Minibinder variants against a Mobiluncus mulieris toxin

The target was the toxin component of a toxin-antitoxin system from Mobiluncus mulieris, or possibly one domain of it. Its site comprised the end of a helix, neighboring strands and loops, and a largely hydrophobic helical stretch near the C terminus. All structures and outcomes here came from computational prediction rather than measurement, and real binding may differ.

Target sequence: MSKIIPSAYKHGFTDADILCAWDNYVWQIVEVQEPPKVIRLGYDSKARALEVGGVFDSEDWLIIHAMKARKKYLQQVPMPVRGYLL

Starting binder, 92 residues: GLRVELDRVPPPIPAGREVLLIYRGLVVPARVLSREVEPDPDDPDAVTVFLEVDSDDPDEAILARAANASVLLLYIDEEGEPAAVQARLLPQ

Predicted starting complex, target first:
């Protein structure tokens, strides 16, 4: 289950864009193990590459951040996926 | 192969088109085998688009067991631009 909190809307992406990229991620980076905090790199339904940050709160993921994917995270995506699309 | 129902009607995606099926961290390269268009059962003035796709990737088997899951199809369109459409995996 995922919940989007107000901070995730800061860069103007809609619920649908954020959830699409969050659910259909191509790469996940673990920033904190406990509680789990991750950055997911995914694409929205407009084929935009988004970075979407989430923190696991005992029962749910809280989506706290969403913006156009920054280069520092895109560079961590394995080359076959990155080279095929980008 | 896998069969998917698109959640909107994009410009036609022809047989032979390479796509990526993206599902919760899995990225499965595939190729469109066929495109079918059927009347929408809930709206007689609308259509639903189905694609049959095939993949040599072993993770296709994971998608085949994920009936009704939402996936993202990501591909390069006729203009050379990235394109995407959400879809639902249909039961085998």
């Amino acid at each position: 289950m995922s919940k989007i909190i107000p901070s995730a809307y800061k860069h103007g992406f809609t619920d649908a864009d954020i959830l699409c990229a969050w659910d259909n991620y191509v790469w996940q980076i673990v920033e904190v193990q406990e509680p789990p905090k991750v950055i997911r790199l995914g694409y929205d339904s407009k084929a935009r590459a988004l970075e979407v940050g989430g923190v696991f709160d005992s029962e749910d993921w809280l989506i706290i951040h969403a913006m156009k994917a920054r280069k520092k995270y895109l560079q961590q995506v394995p080359m076959p996926v990155r080279g095929y699309l980008l | 192969g896998l069969r998917v129902e698109l959640d909107r009607v994009p410009p036609p995606i022809p047989a032979g088109r390479e796509v990526l099926l993206i599902y919760r961290g899995l990225v499965v390269p595939a190729r469109v085998l066929s495109r079918e268009v059927e009347p929408d059962p809930d709206d007689p003035d609308a259509v639903t688009v189905f694609l049959e796709v095939d993949s040599d990737d072993p993770d296709e088997a994971i998608l085949a067991r994920a009936a009704n899951a939402s996936v993202l199809l990501l591909y390069i369109d006729e203009e050379g631009e990235p394109a995407a459409v959400q879809a639902r995996l249909l039961p085998q």

In the starting model, binder L20 rested on target Y84 and L85, binder I22 on target N24 and V26, and binder V27 on target V26 and V81. Binder L72, L74, A84 and Q86 covered a patch around target C20, Y43 and A47. In a binder loop, R24 and G25 hydrogen bonded through their backbones to target D23 and Y25, and R24 also formed a salt bridge with target D23.

The first variant combined I to P at position 22 with L to I at position 72, both in binder strands. I22 had touched target N24 and V26, and L72 had touched target C20, N24 and Y43. The variant ranked about level with the start, which remained the running best. The binder shifted, leaving P22 on target V26 and I72 on target Y43 and A47. Contacts gained and lost elsewhere may have roughly cancelled.

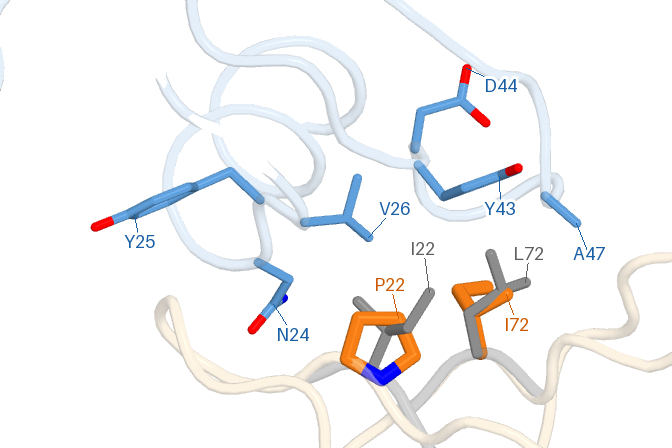
The swaps I to P at position 22 and L to I at position 72, with the old binder laid onto the new pose, old side chains in gray, new ones in orange, and target residues including N24, V26, Y43 and A47 in blue. Here and below, any dashes link polar atoms that lie close in one sampled model; the discussion ignores those that don't recur across predictions.

Next came S to L at position 70, a binder loop residue that grazed target N24. Predicted affinity was essentially unchanged, and the swap was not kept. Leucine also only grazed N24, so it probably buried little of its added hydrophobic surface.

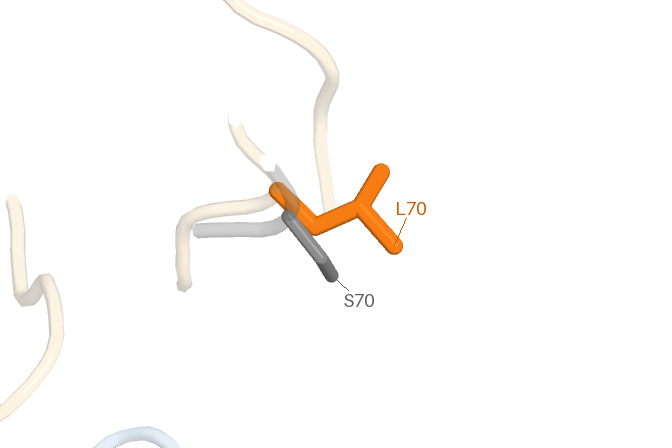
The swap S to L at position 70, with no target residue near enough to draw.

The swap L to I at position 74 changed a binder strand residue that lay against target Y43, A47 and L85. It was predicted to impair binding and was dropped. Isoleucine held on to Y43 alone. It has the same volume as leucine but branches closer to the backbone, which suggested that shape mattered here.

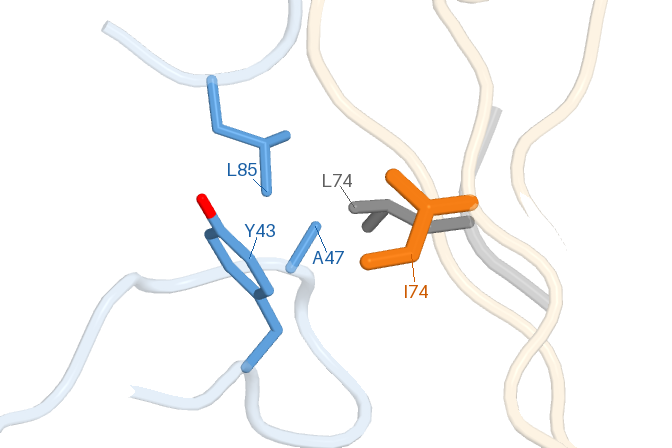
The swap L to I at position 74, with target Y43, A47 and L85.

Binder E18, a strand residue in faint contact with target Y84, was the subject of the swap E to Y at position 18. This variant ranked lower than the running best. The tyrosine found no lasting contact with the target, although binder P29 now touched target Y84. The contacts did not explain the decline.

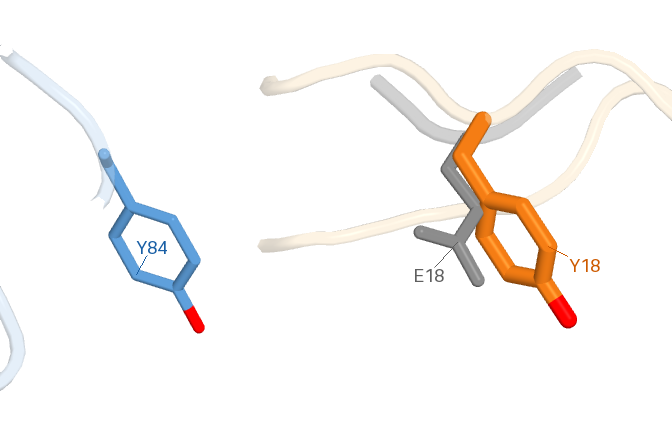
The swap E to Y at position 18, with target Y84.

In the same binder strand, Y to R at position 23 replaced a tyrosine that brushed target N24. Predicted affinity increased, and this variant became the running best. The arginine made only light contact with target D23 and N24. A positive charge near the acidic D23 may have helped, but no salt bridge from the new residue appeared in the model.

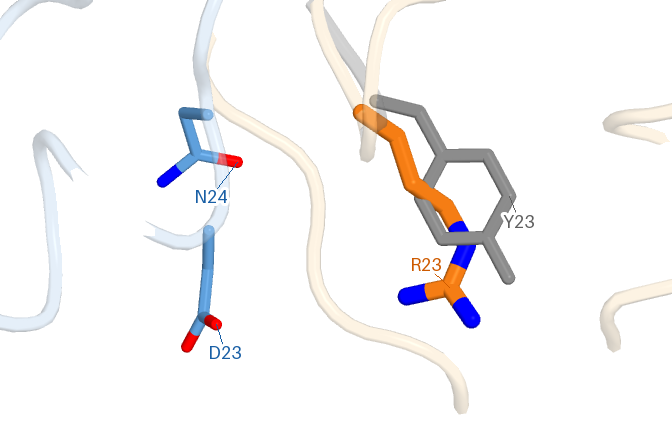
The swap Y to R at position 23, with target D23 and N24.

With binder R23 carried forward, the next swap was L to Y at position 72, where leucine sat against target N24 and Y43. The modelled interface deteriorated sharply, and leucine stayed. Tyrosine kept those neighbors, reached target C20 and D44, and hydrogen bonded to the D44 backbone. Meanwhile binder R24 lost its backbone hydrogen bonds to target D23 and Y25, and binder L74 left target A47. In this setting, fitting the larger ring seemed to cost more elsewhere than it gained locally.

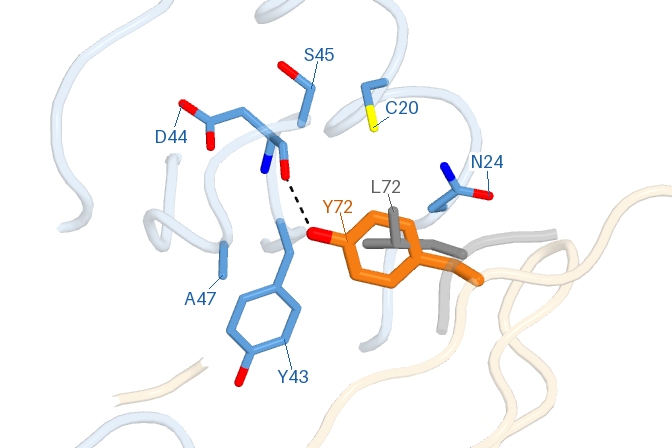
The swap L to Y at position 72, with target residues including C20, N24, Y43 and D44.

The swap T to I at position 48 altered a binder strand residue with no persistent target contact. It made no appreciable difference in silico and was set aside. Isoleucine did not engage the target either, as expected for a position outside the interface.

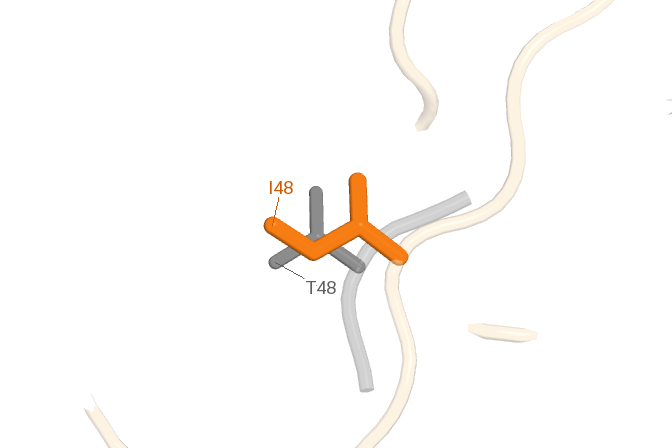
The swap T to I at position 48, with no target residue within drawing range.

Another variant carried I to M at position 76, a binder strand position that had no steady hold on the target. It ranked alongside the running best, so isoleucine was retained. The longer, flexible methionine just reached target Y84, apparently too lightly to matter.

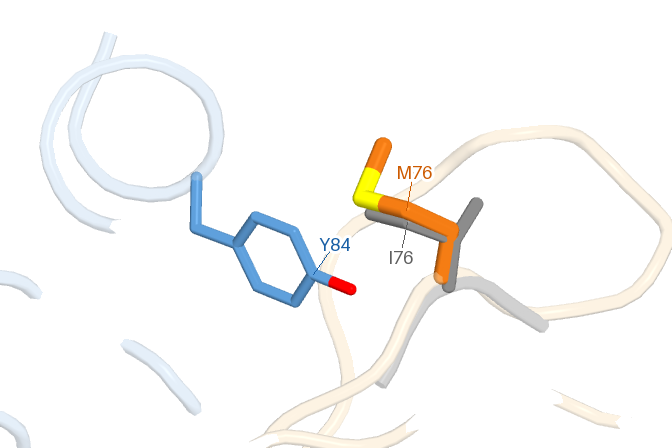
The swap I to M at position 76, with target Y84.

The swap L to T at position 74 replaced a leucine that, in the running best, touched target Y43 and A47. Predicted affinity decreased, and the swap was discarded. Threonine contacted only Y43. Being shorter, more polar and branched near the backbone, it probably filled this hydrophobic spot less well.

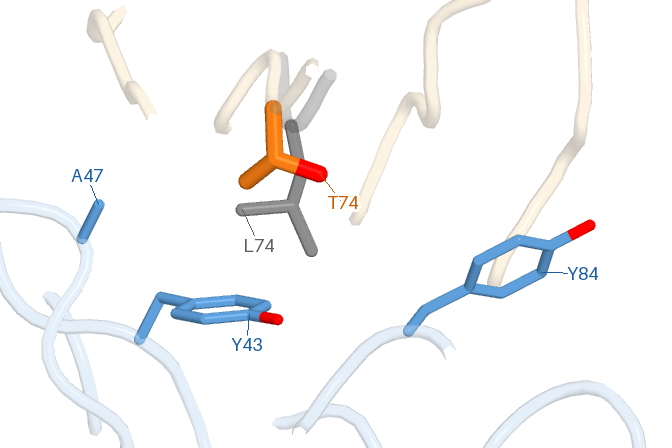
The swap L to T at position 74, with target Y43, A47 and Y84.

The next variant paired L to Y at position 72 with Q to L at position 86. Binder L72 had rested on target N24 and Y43, and binder Q86, in the following strand, on target C20. The pair outperformed the running best in silico, and both swaps were carried forward. In a shifted pose, Y72 lay against target N24, Y25, V26, G42 and Y43 and hydrogen bonded to the Y43 backbone, while binder L86 stayed on target C20. Binder I22 traded target N24 for V81, binder V27 left target V26, and binder R23 gained a hydrogen bond to target N24. Binder R24 now bonded to the backbone of target D23 through its side chain instead of its own backbone.

The tyrosine alone had done much worse on the same background, so its effect depended on position 86. Leucine may have suited the nonpolar target C20 and allowed a pose with room for the ring. The swap at position 86 was never tried alone, so its separate value remained unknown.

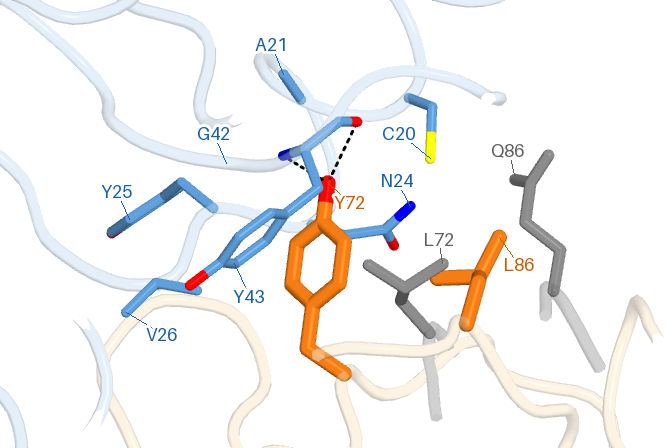
The swaps L to Y at position 72 and Q to L at position 86, with target residues including C20, N24, V26 and Y43.

Then came L to F at position 74, where the binder's leucine now touched target Y43 and Y84. The variant ranked far lower and was dropped. The binder could not be placed reliably, leaving no new contacts to interpret. A rigid phenyl ring may have been too bulky for the space beside these tyrosines.

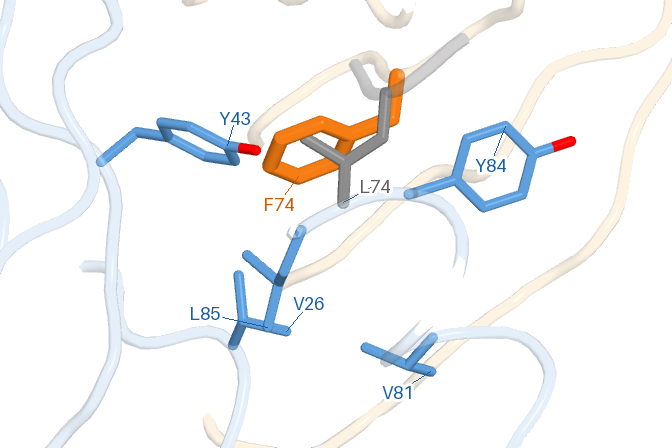
The swap L to F at position 74, with target V26, Y43, V81, Y84 and L85.

The swap A to P at position 67 fell in a binder loop, at a residue without lasting target contact. It was predicted to impair binding severely, and alanine stayed. Proline also made no steady contact, but binder R24 lost its packing and backbone hydrogen bond with target N24, and binder G25 lost its backbone bond to target Y25. Proline restricts the backbone and lacks an amide hydrogen, so it may have distorted the binder, though the contacts alone did not establish a cause.

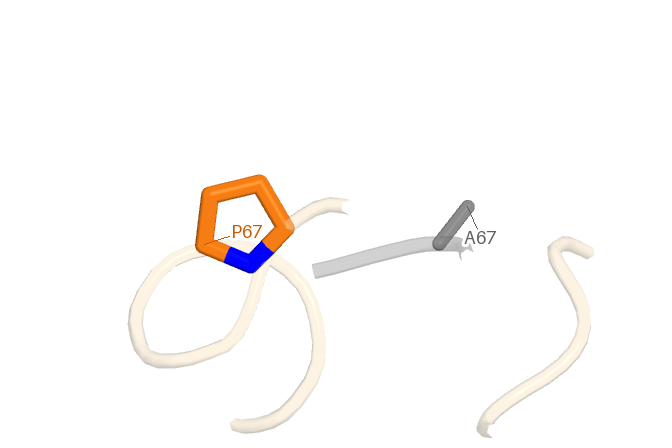
The swap A to P at position 67, with the old binder laid onto the new pose and no target residue close enough to draw.

The swap V to P at position 71 also fell at a binder loop residue without lasting target contact. The modelled interface improved, and this variant became the running best. Proline stayed clear of the target, while binder R23 settled against target N24. The backbone bonds from binder R24 to target N24 and from binder G25 to target Y25 disappeared here too, so their loss was unlikely to explain the previous result by itself. This proline may have steadied the backbone beside binder Y72 in a useful conformation.

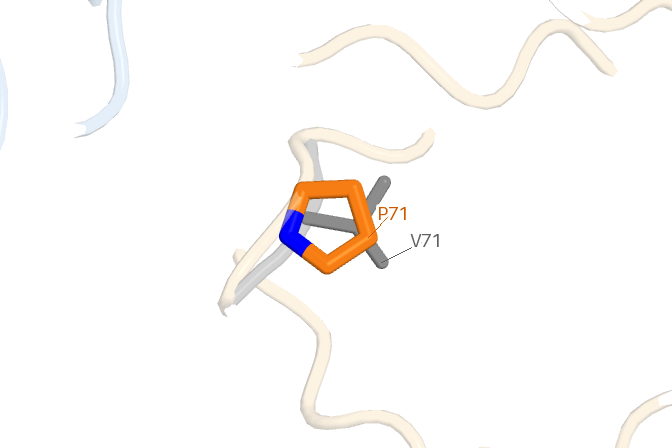
The swap V to P at position 71, with no target residue near enough to show.

With binder P71 in place, S to E at position 70 replaced the serine that skimmed target N24. The ranking hardly moved, and serine was kept. Glutamate touched N24 just as lightly, and binder R24 regained its backbone bond with that target residue to no evident benefit. Neither a hydrophobic nor an acidic side chain had mattered here, probably because the position lay at the rim.

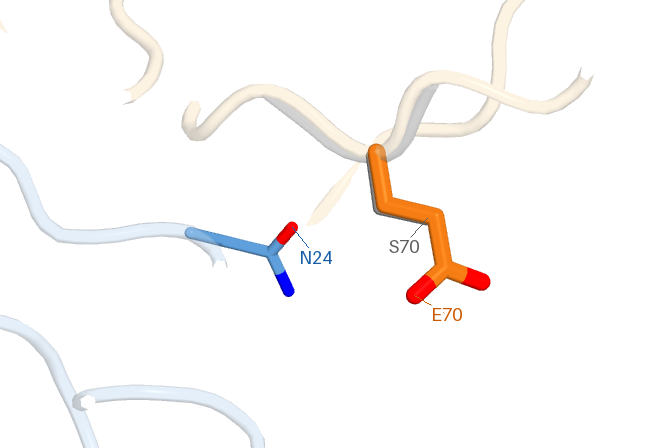
The swap S to E at position 70, with target N24.

The swap L to I at position 74 was tried on this newer background, where leucine contacted target Y43 and Y84. It underperformed by a wide margin in silico and was not adopted. Isoleucine touched the same tyrosines, and binder R24 gained a backbone bond with target N24, so the contacts did not account for the drop. As with the other swaps at this position, a poorer fit of side-chain shape was a plausible cause.

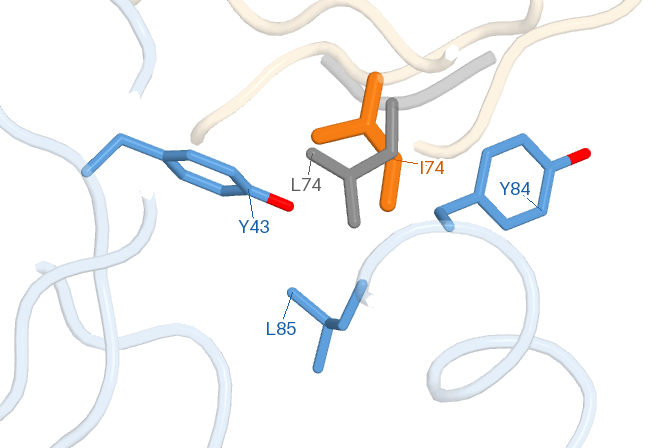
The swap L to I at position 74, with target Y43, Y84 and L85.

The swap L to A at position 20 changed a binder strand residue that sat on target V81 and Y84. Predicted affinity decreased steeply, so leucine remained. No dependable bound arrangement emerged. Alanine's methyl group was probably too short to cover the hydrophobic surface that leucine had buried.

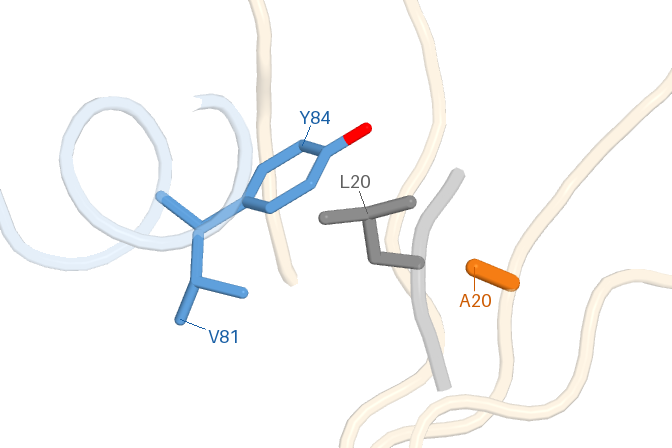
The swap L to A at position 20, with target V81 and Y84.

Another variant carried R to Y at position 24. This binder loop arginine had hydrogen bonded to the backbone of target D23, leaned on target Y25 and paired with its backbone, and lain near the like charge of target R40. The variant ranked far below the running best and was discarded. Its position on the target was too uncertain to read contacts from. Arginine's reach and hydrogen bonding were probably worth more than any relief from charge repulsion.

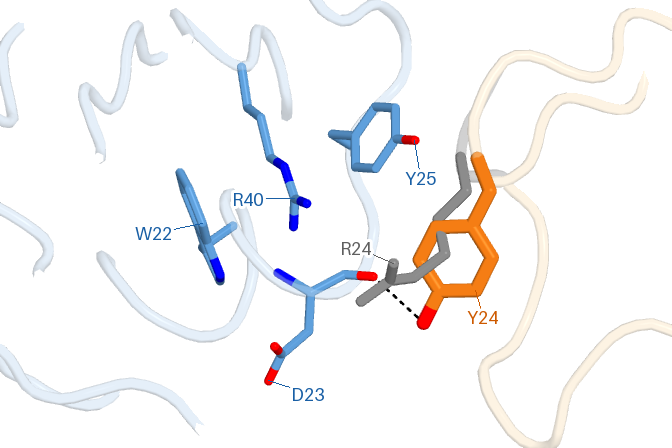
The swap R to Y at position 24, with target W22, D23, Y25 and R40.

The best design overall carried Y to R at position 23, V to P at position 71, L to Y at position 72 and Q to L at position 86. It ranked far higher than the start, and its interface was predicted with confidence.

Final binder: GLRVELDRVPPPIPAGREVLLIRRGLVVPARVLSREVEPDPDDPDAVTVFLEVDSDDPDEAILARAANASPYLLYIDEEGEPAAVLARLLPQ

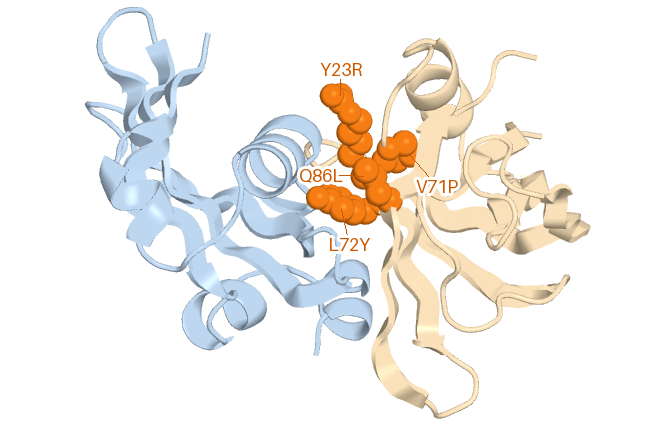
The whole final complex, with the target in pale blue, the binder in pale orange and the side chains that differ from the start as orange spheres.

The predictions favored a binder that laid hydrophobic strand residues across target V26, Y43, V81 and Y84. The clearest preferences were leucine at binder position 20, against target V81 and Y84, and leucine at position 74, against target Y43 and Y84. Binder I22, V27, I76, P82 and A84 completed that surface. Tyrosine at binder position 72, hydrogen bonded to the backbone of target Y43, was favored only together with leucine at position 86 on target C20. At the polar edge formed by target D23, N24 and Y25, the predictions favored long hydrogen bond donors, the arginines at binder positions 23 and 24. They also favored proline at position 71, just outside the contact surface.

The binder swaps to avoid, by these predictions, were isoleucine, threonine or phenylalanine at position 74, alanine at 20, tyrosine at 18 or 24, proline at 67, and tyrosine at 72 without its partner at 86. The swaps tried at positions 48, 70 and 76 offered no predicted gain.